The surface that this binder covered was a strongly acidic patch of flavodoxin, where loops and neighbouring helices presented aspartates and glutamates alongside tryptophan and methionine. The binder was a 67-residue minibinder that lay against it with two helices.

The target sequence was: MKKLAVVFWTGTGNTENMANAIIEGANCLNTENDLFFSDDFNANMIDDYEVIAFGCPAMGDEELEDSFEELFESCEDKLPNKKVALFGSYEWNNGEWMEEWTKRTKDLGAILVTDSLAVYDNPSDEDLEKCREFGIACAKA

The binder started as: NAAAREKLARFLREFRIWLERDRKRRKKMRKSGGSKKSKRKRRKFERRSPRHLAWYRRMLRELVAEL

Backbone model:
């Protein structure tokens, strides 16, 4: 069993920048960590990892991107007692999707191993440092 | 002005991404079978797609008005 899968969707690249920094941070530990575009991940892979970090930007009116919503729903039956973490970026919204996604994930019985991370627009150097710390937290969980 | 036009251009990029993916999902939903899982996905798509389109149209109107 590997330690961390970072699984993300990105439209304009902001969430991908976060995902890259997260895996960079996690890779500072002596753990096996993998990075996946959401199209390359499915629910059957959840049990291969101790921790899943899911990343998706806000799309439309404070919602997950539609294909990622479908992926996340397909995973829901495996989330009770699963260690997870949530991250993403927003540009046209207020960060409410992350609050709602966090509540939804907790209500499913998942264990959120670190605070959910929402970043406005293109991540700054300070935001990328938070992403590295997020990745470290995931790899230690 | 230039700032407003840049903001609109960035918004249209997201809207274009969403439109293309929505078009592909609609095609997939027309091809899907009658299974219980397929029907749930179709119903969810039918609720979310118009709501998202309405939001994008509303935002577009607001951004154009700022030009």
């Amino acid at each position: 069993m590997k330690k961390l899968a970072v699984v993300f969707w990105t439209g304009t690249g902001n969430t991908e920048n976060m995902a890259n920094a997260i895996i960079e941070g996690a890779n500072c530990l002596n753990t096996e960590n993998d990075l996946f575009f959401s199209d390359d991940f499915n629910a059957n892979m959840i049990d291969d990892y101790e921790v899943i970090a899911f990343g998706c930007p806000a799309m439309g009116d404070e919602e997950l991107e539609d294909s990622f919503e479908e992926l996340f729903e397909s995973c829901e039956d495996k989330l009770p007692n699963k260690k997870v973490a949530l991250f993403g970026s927003y540009e046209w919204n207020n960060g409410e999707w992350m609050e709602e996604w966090t509540k939804r994930t907790k209500d499913l019985g998942a264990i959120l191993v670190t605070d959910s991370l929402a970043v406005y627009d293109n991540p700054s150097d300070e935001d990328l440092e938070k992403c590295r710390e997020f990745g470290i937290a995931c790899a230690k969980a | 002005n230039a700032a407003a036009r840049e903001k609109l251009a960035r918004f249209l990029r997201e809207f274009r991404i969403w439109l293309e993916r929505d078009r592909k999902r609609r095609k997939k939903m027309r091809k899907s079978g009658g299974s219980k899982k397929s029907k749930r996905k179709r119903r969810k798509f039918e609720r979310r797609s118009p709501r998202h389109l309405a939001w994008y149209r509303r935002m577009l109107r607001e951004l154009v008005a700022e030009l």

Every structure and every effect on binding was computed rather than measured. Each design was compared with its parent, the best binder up to that point, and all mutations were in the binder.

We began with D22A/K28R/H52N. In the first helix, D22 sat near the like-charged target D66 and K28 grazed target E70; in the second, H52 hydrogen-bonded to target E63. Edited this way, the binder was predicted to bind less strongly. It had no reliable modelled position on the target, and no single mutation could be blamed.

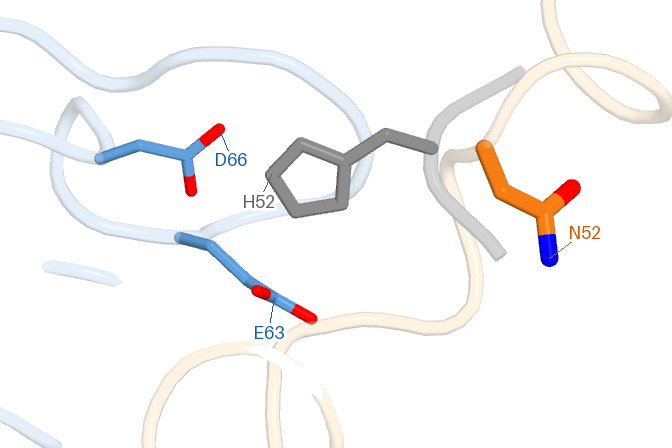
H52N is overlaid on the parent's pose, with the old side chain gray, the new one orange, and target E63 and D66 blue. Throughout, dashed lines are the polar contacts of just the one model drawn; the text follows the consensus of the predictions, so the two can differ.

E14H changed a first-helix glutamate that rested against target M59 and hydrogen-bonded to target W92, close to the target's acidic E91. With histidine, predicted binding came out weaker than for the parent. The placement was uncertain, but the glutamate's fit may have been worth more than relief from charge repulsion.

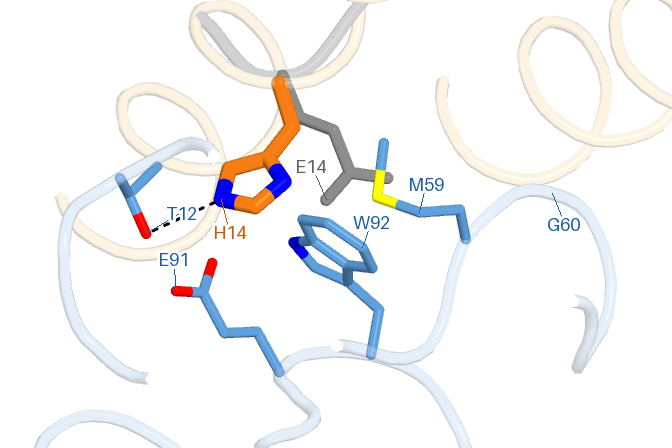
E14H is shown among target T12, M59, G60, E91 and W92.

R25Y replaced a first-helix arginine that formed a salt bridge with target D66. When introduced, it improved predicted binding, and this design became the parent. The tyrosine lay across target D66, S67 and E70 and hydrogen-bonded to E70. Binder W18 also reached target M59, and binder K28 paired with target E70. Broader packing probably outweighed the lost charge.

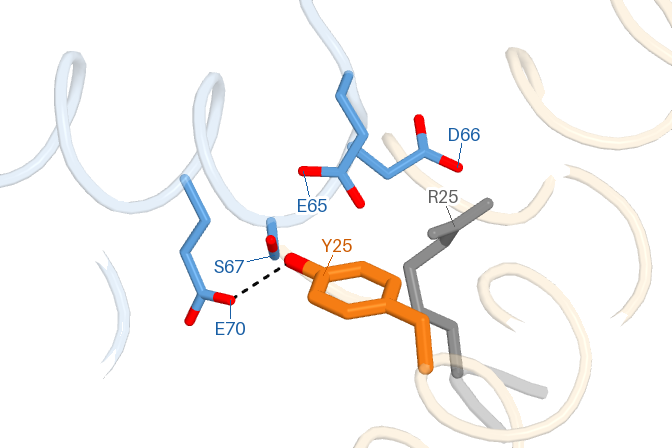
R25Y appears beside target E65, D66, S67 and E70.

E14G removed the side chain that touched target M59 and W92. When this mutation was made, predicted binding went down, with no dependable pose. Glycine offers no side-chain packing and tends to destabilize helices, though the similar result with histidine suggested that the glutamate itself mattered.

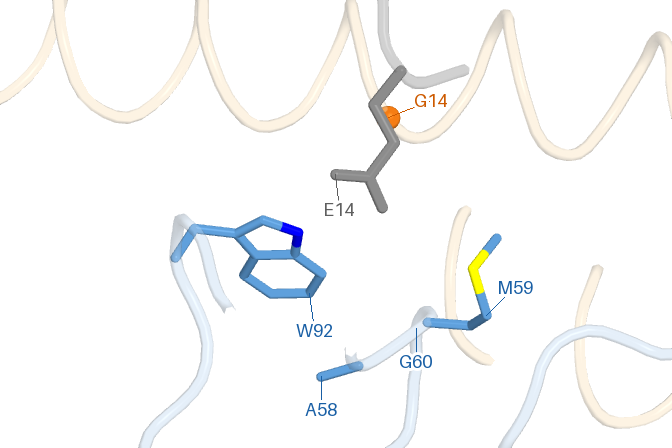
E14G is drawn with target A58, M59, G60 and W92.

R13N shortened a first-helix residue that leaned on target T12. So edited, the binder was expected to bind about as strongly, and the parent was retained. The asparagine only brushed target T12, and binder E14 lost its packing against target M59. Neither contact seemed essential.

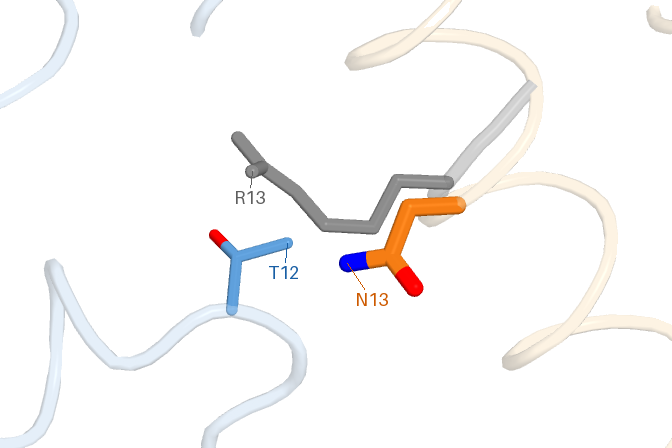
R13N is shown next to target T12.

Y25M exchanged the tyrosine that covered target D66, S67 and E70. With methionine, computed binding came out about equal to the parent's, so the tyrosine stayed. Methionine kept the packing against target D66 and S67 but lost the contact with E70. That suggested the position benefited more from packing than from the hydrogen bond.

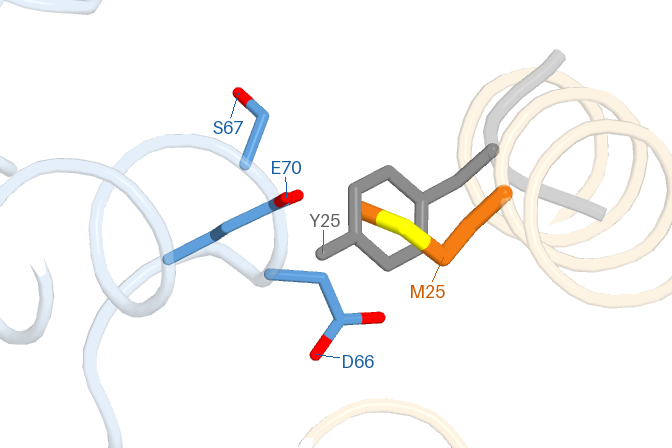
Y25M appears with target D66, S67 and E70.

S49L/H52N/W55A altered the second helix. S49 had no lasting contact, H52 hydrogen-bonded to target E63, and W55 lay against target G60, D61 and W92. Introduced together, these mutations severely impaired predicted binding and left the pose unresolved. Losing the large tryptophan ring was a plausible cause, but this design could not separate the three.

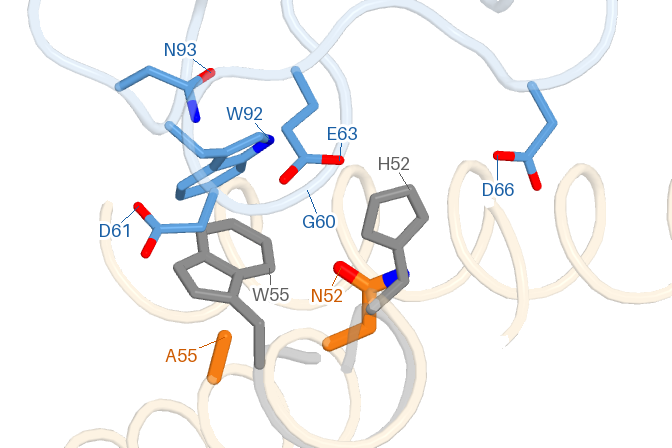
W55A and H52N are overlaid on the parent's pose near target G60, D61, E63 and W92.

R51E reversed the charge of a second-helix arginine paired with target E63. Once it was made, predicted binding fell sharply. No trustworthy pose emerged, but the mutation presumably turned a salt bridge into repulsion beside an acidic loop.

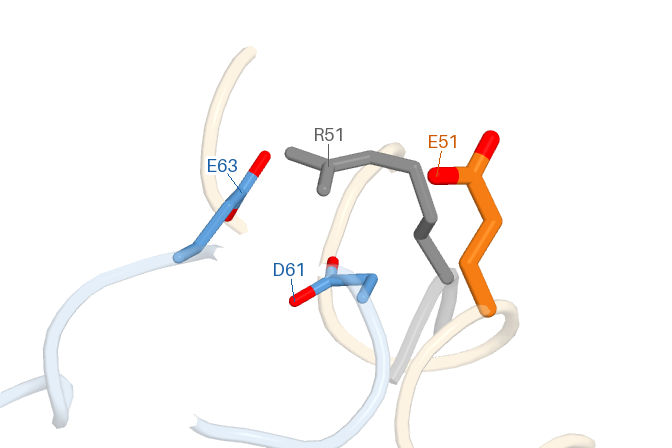
R51E is drawn beside target D61 and E63.

Y25L/K44Y/W55Y involved both helices. Y25 covered target D66, S67 and E70, K44 formed salt bridges with target E69 and E73, and W55 met target G60, D61 and W92. With these mutations, the binder was predicted to bind far less strongly and could not be placed reliably. Lost charge pairing, poorer packing or both could have been responsible.

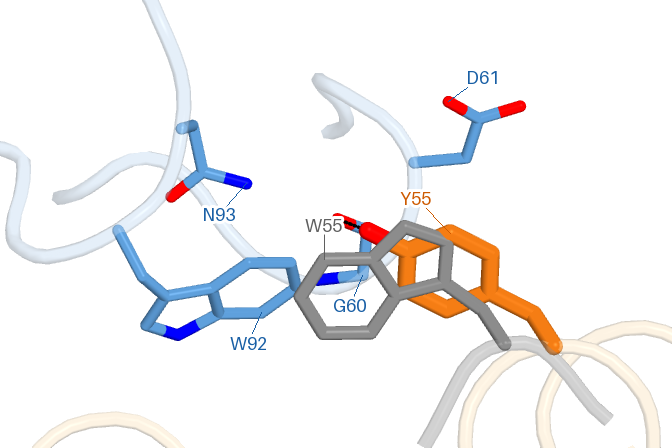
W55Y is shown with target G60, D61, W92 and N93.

W55S changed only the tryptophan that rested on target G60, D61 and W92. With serine, modelled binding came out much weaker than for the parent. There was no reliable pose, but this time the position had been isolated. A small polar side chain probably could not replace a broad ring lying across the target's loops.

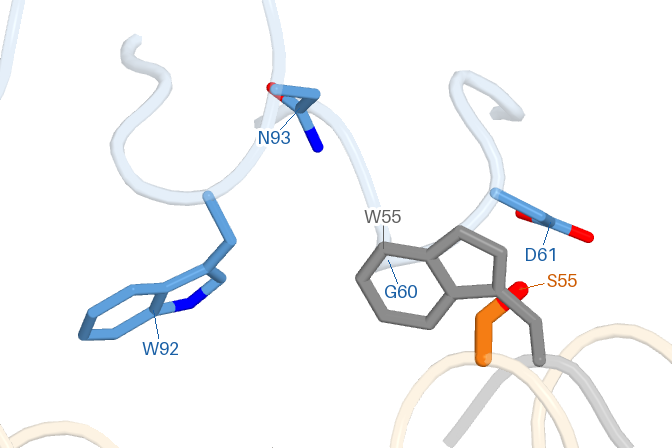
W55S appears among target G60, D61, W92 and N93.

L63Y enlarged a leucine near the end of the second helix that just reached target W92. When introduced, it impaired predicted binding. The tyrosine did pack against target W92, so the contacts did not explain the loss. Added contact was no guarantee of a better design.

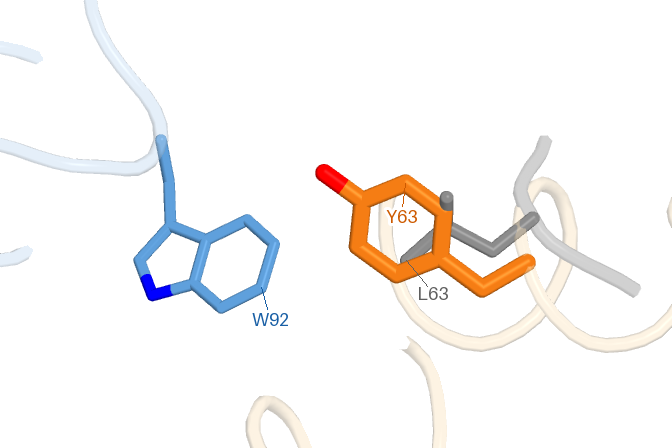
L63Y is drawn next to target W92.

R10K/W18Y/D22A altered the first helix, where R10 paired with target E91, W18 touched target M59, and D22 sat near target D66. When these mutations were made, predicted binding went up, and all three were carried forward. K10 formed salt bridges with target E91 and D121, Y18 skimmed target M59, and A22 made no persistent contact. Binder F45 also settled against target D66. Better charge pairing and less repulsion may both have helped, but no mutation was tested alone.

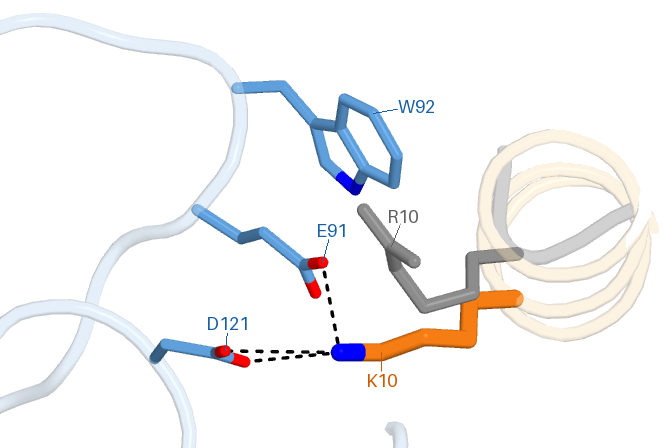
R10K is shown with target E91, W92 and D121.

M29L replaced a first-helix methionine that only grazed target E70. Edited this way, the binder was predicted to bind more strongly, and it became the parent. Leucine made no consistent contact with the target, so the interface offered no explanation. An effect on the binder's own helix was one possibility.

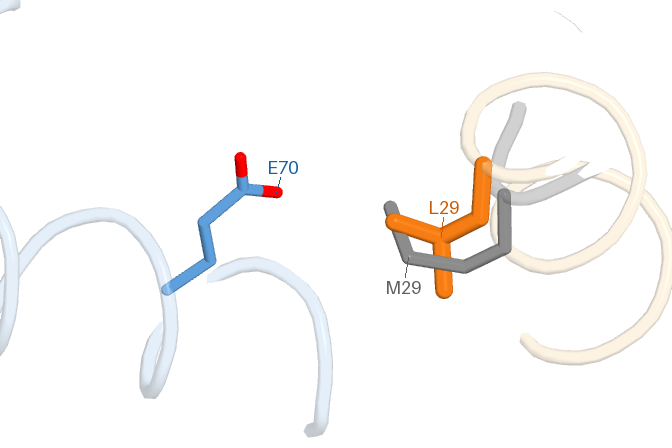
M29L appears near target E70.

F45Y added a hydroxyl to the second-helix ring that now rested on target D66. With tyrosine, predicted binding came out far weaker than for the parent, and the pose was uncertain. The hydroxyl may have been crowded, or buried without a suitable hydrogen-bonding partner.

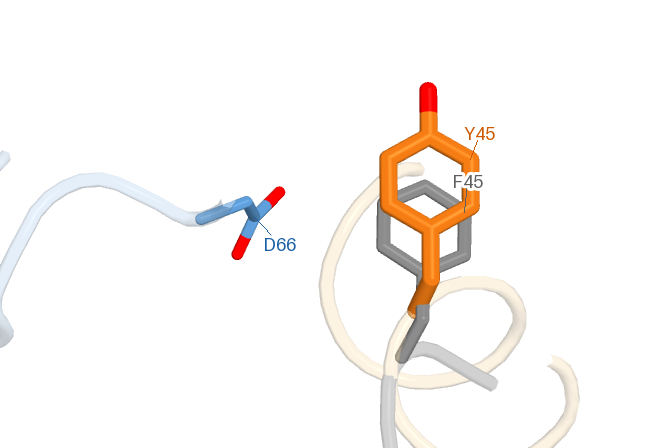
F45Y is drawn beside target D66.

R21S shortened a first-helix arginine that packed against target W9, formed salt bridges with target D39 and E65, and hydrogen-bonded to target S67. When introduced, it improved predicted binding and was kept. Serine hydrogen-bonded to target E65, while binder K24 took over the pairing with target D39. Binder Y18 packed against target M59, binder E14 shifted its packing from target M59 to W92, and binder I17 lost target W9. The smaller residue may have let the helix settle more comfortably.

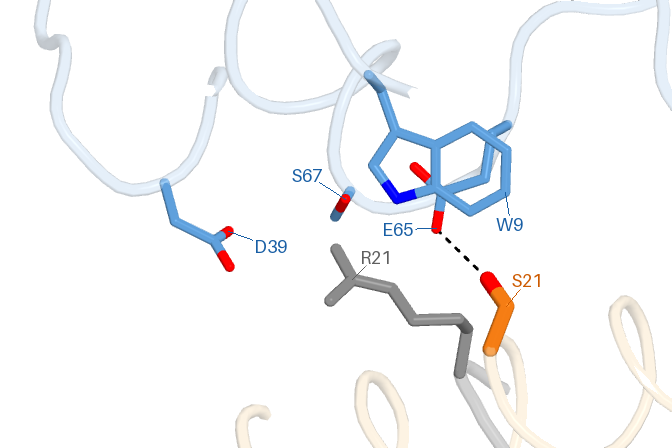
R21S is shown among target W9, D39, E65 and S67.

H52N, now alone, replaced the histidine that touched and hydrogen-bonded to target E63. When it was made, predicted binding stayed about level, and the parent was retained. Asparagine packed against target G60 and hydrogen-bonded to the backbone of target D61, while binder R48 gained packing on target E63. These contacts apparently compensated. The earlier losses involving H52N may therefore have come from its companion mutations, although the parents differed.

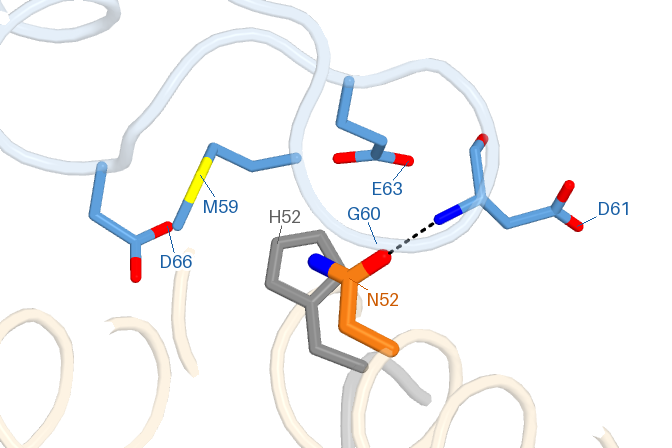
H52N appears with target M59, G60, D61, E63 and D66.

The best design overall carried R10K/W18Y/R21S/D22A/R25Y/M29L. It was predicted to bind far better than the starting binder, and its interface was modelled with confidence.

Its sequence was: NAAAREKLAKFLREFRIYLESARKYRKKLRKSGGSKKSKRKRRKFERRSPRHLAWYRRMLRELVAEL

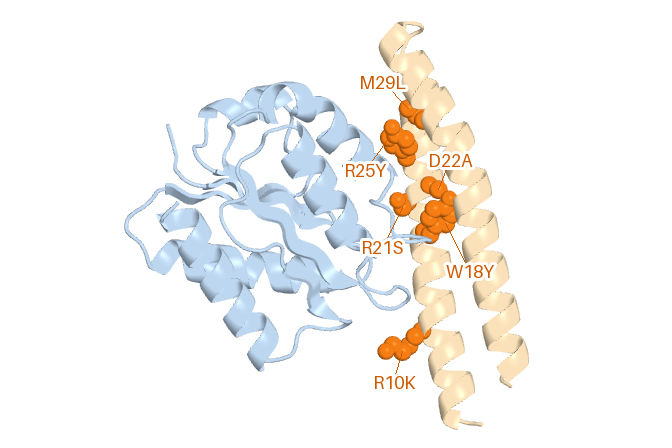
The whole final complex is shown with the target pale blue, the binder pale orange, and side chains that differ from the start as orange spheres.

So what did this target want? The predictions favored positive side chains placed against its acids. In the first helix, binder K10 met target E91 and D121, K24 met target D39, and K28 met target E70. In the second, binder K41, K44, R48 and R51 lined the acidic stretch from target E63 to E73, with the clearest evidence for R51. Charge was not preferred everywhere: binder position 21 did better with a small polar serine than with arginine, and position 25 with an uncharged residue that packed well, either tyrosine or methionine.

The predictions also favored close packing around target W92 and G60, with a large tryptophan at binder position 55 and glutamate kept at 14. Binder position 45 preferred phenylalanine against target D66, while 52 accepted either histidine or asparagine as a hydrogen-bonding residue. The changes they argued against in the binder were reversing the charge at 51, shrinking 55, replacing 14 with histidine or glycine, and putting tyrosine at 45 or 63.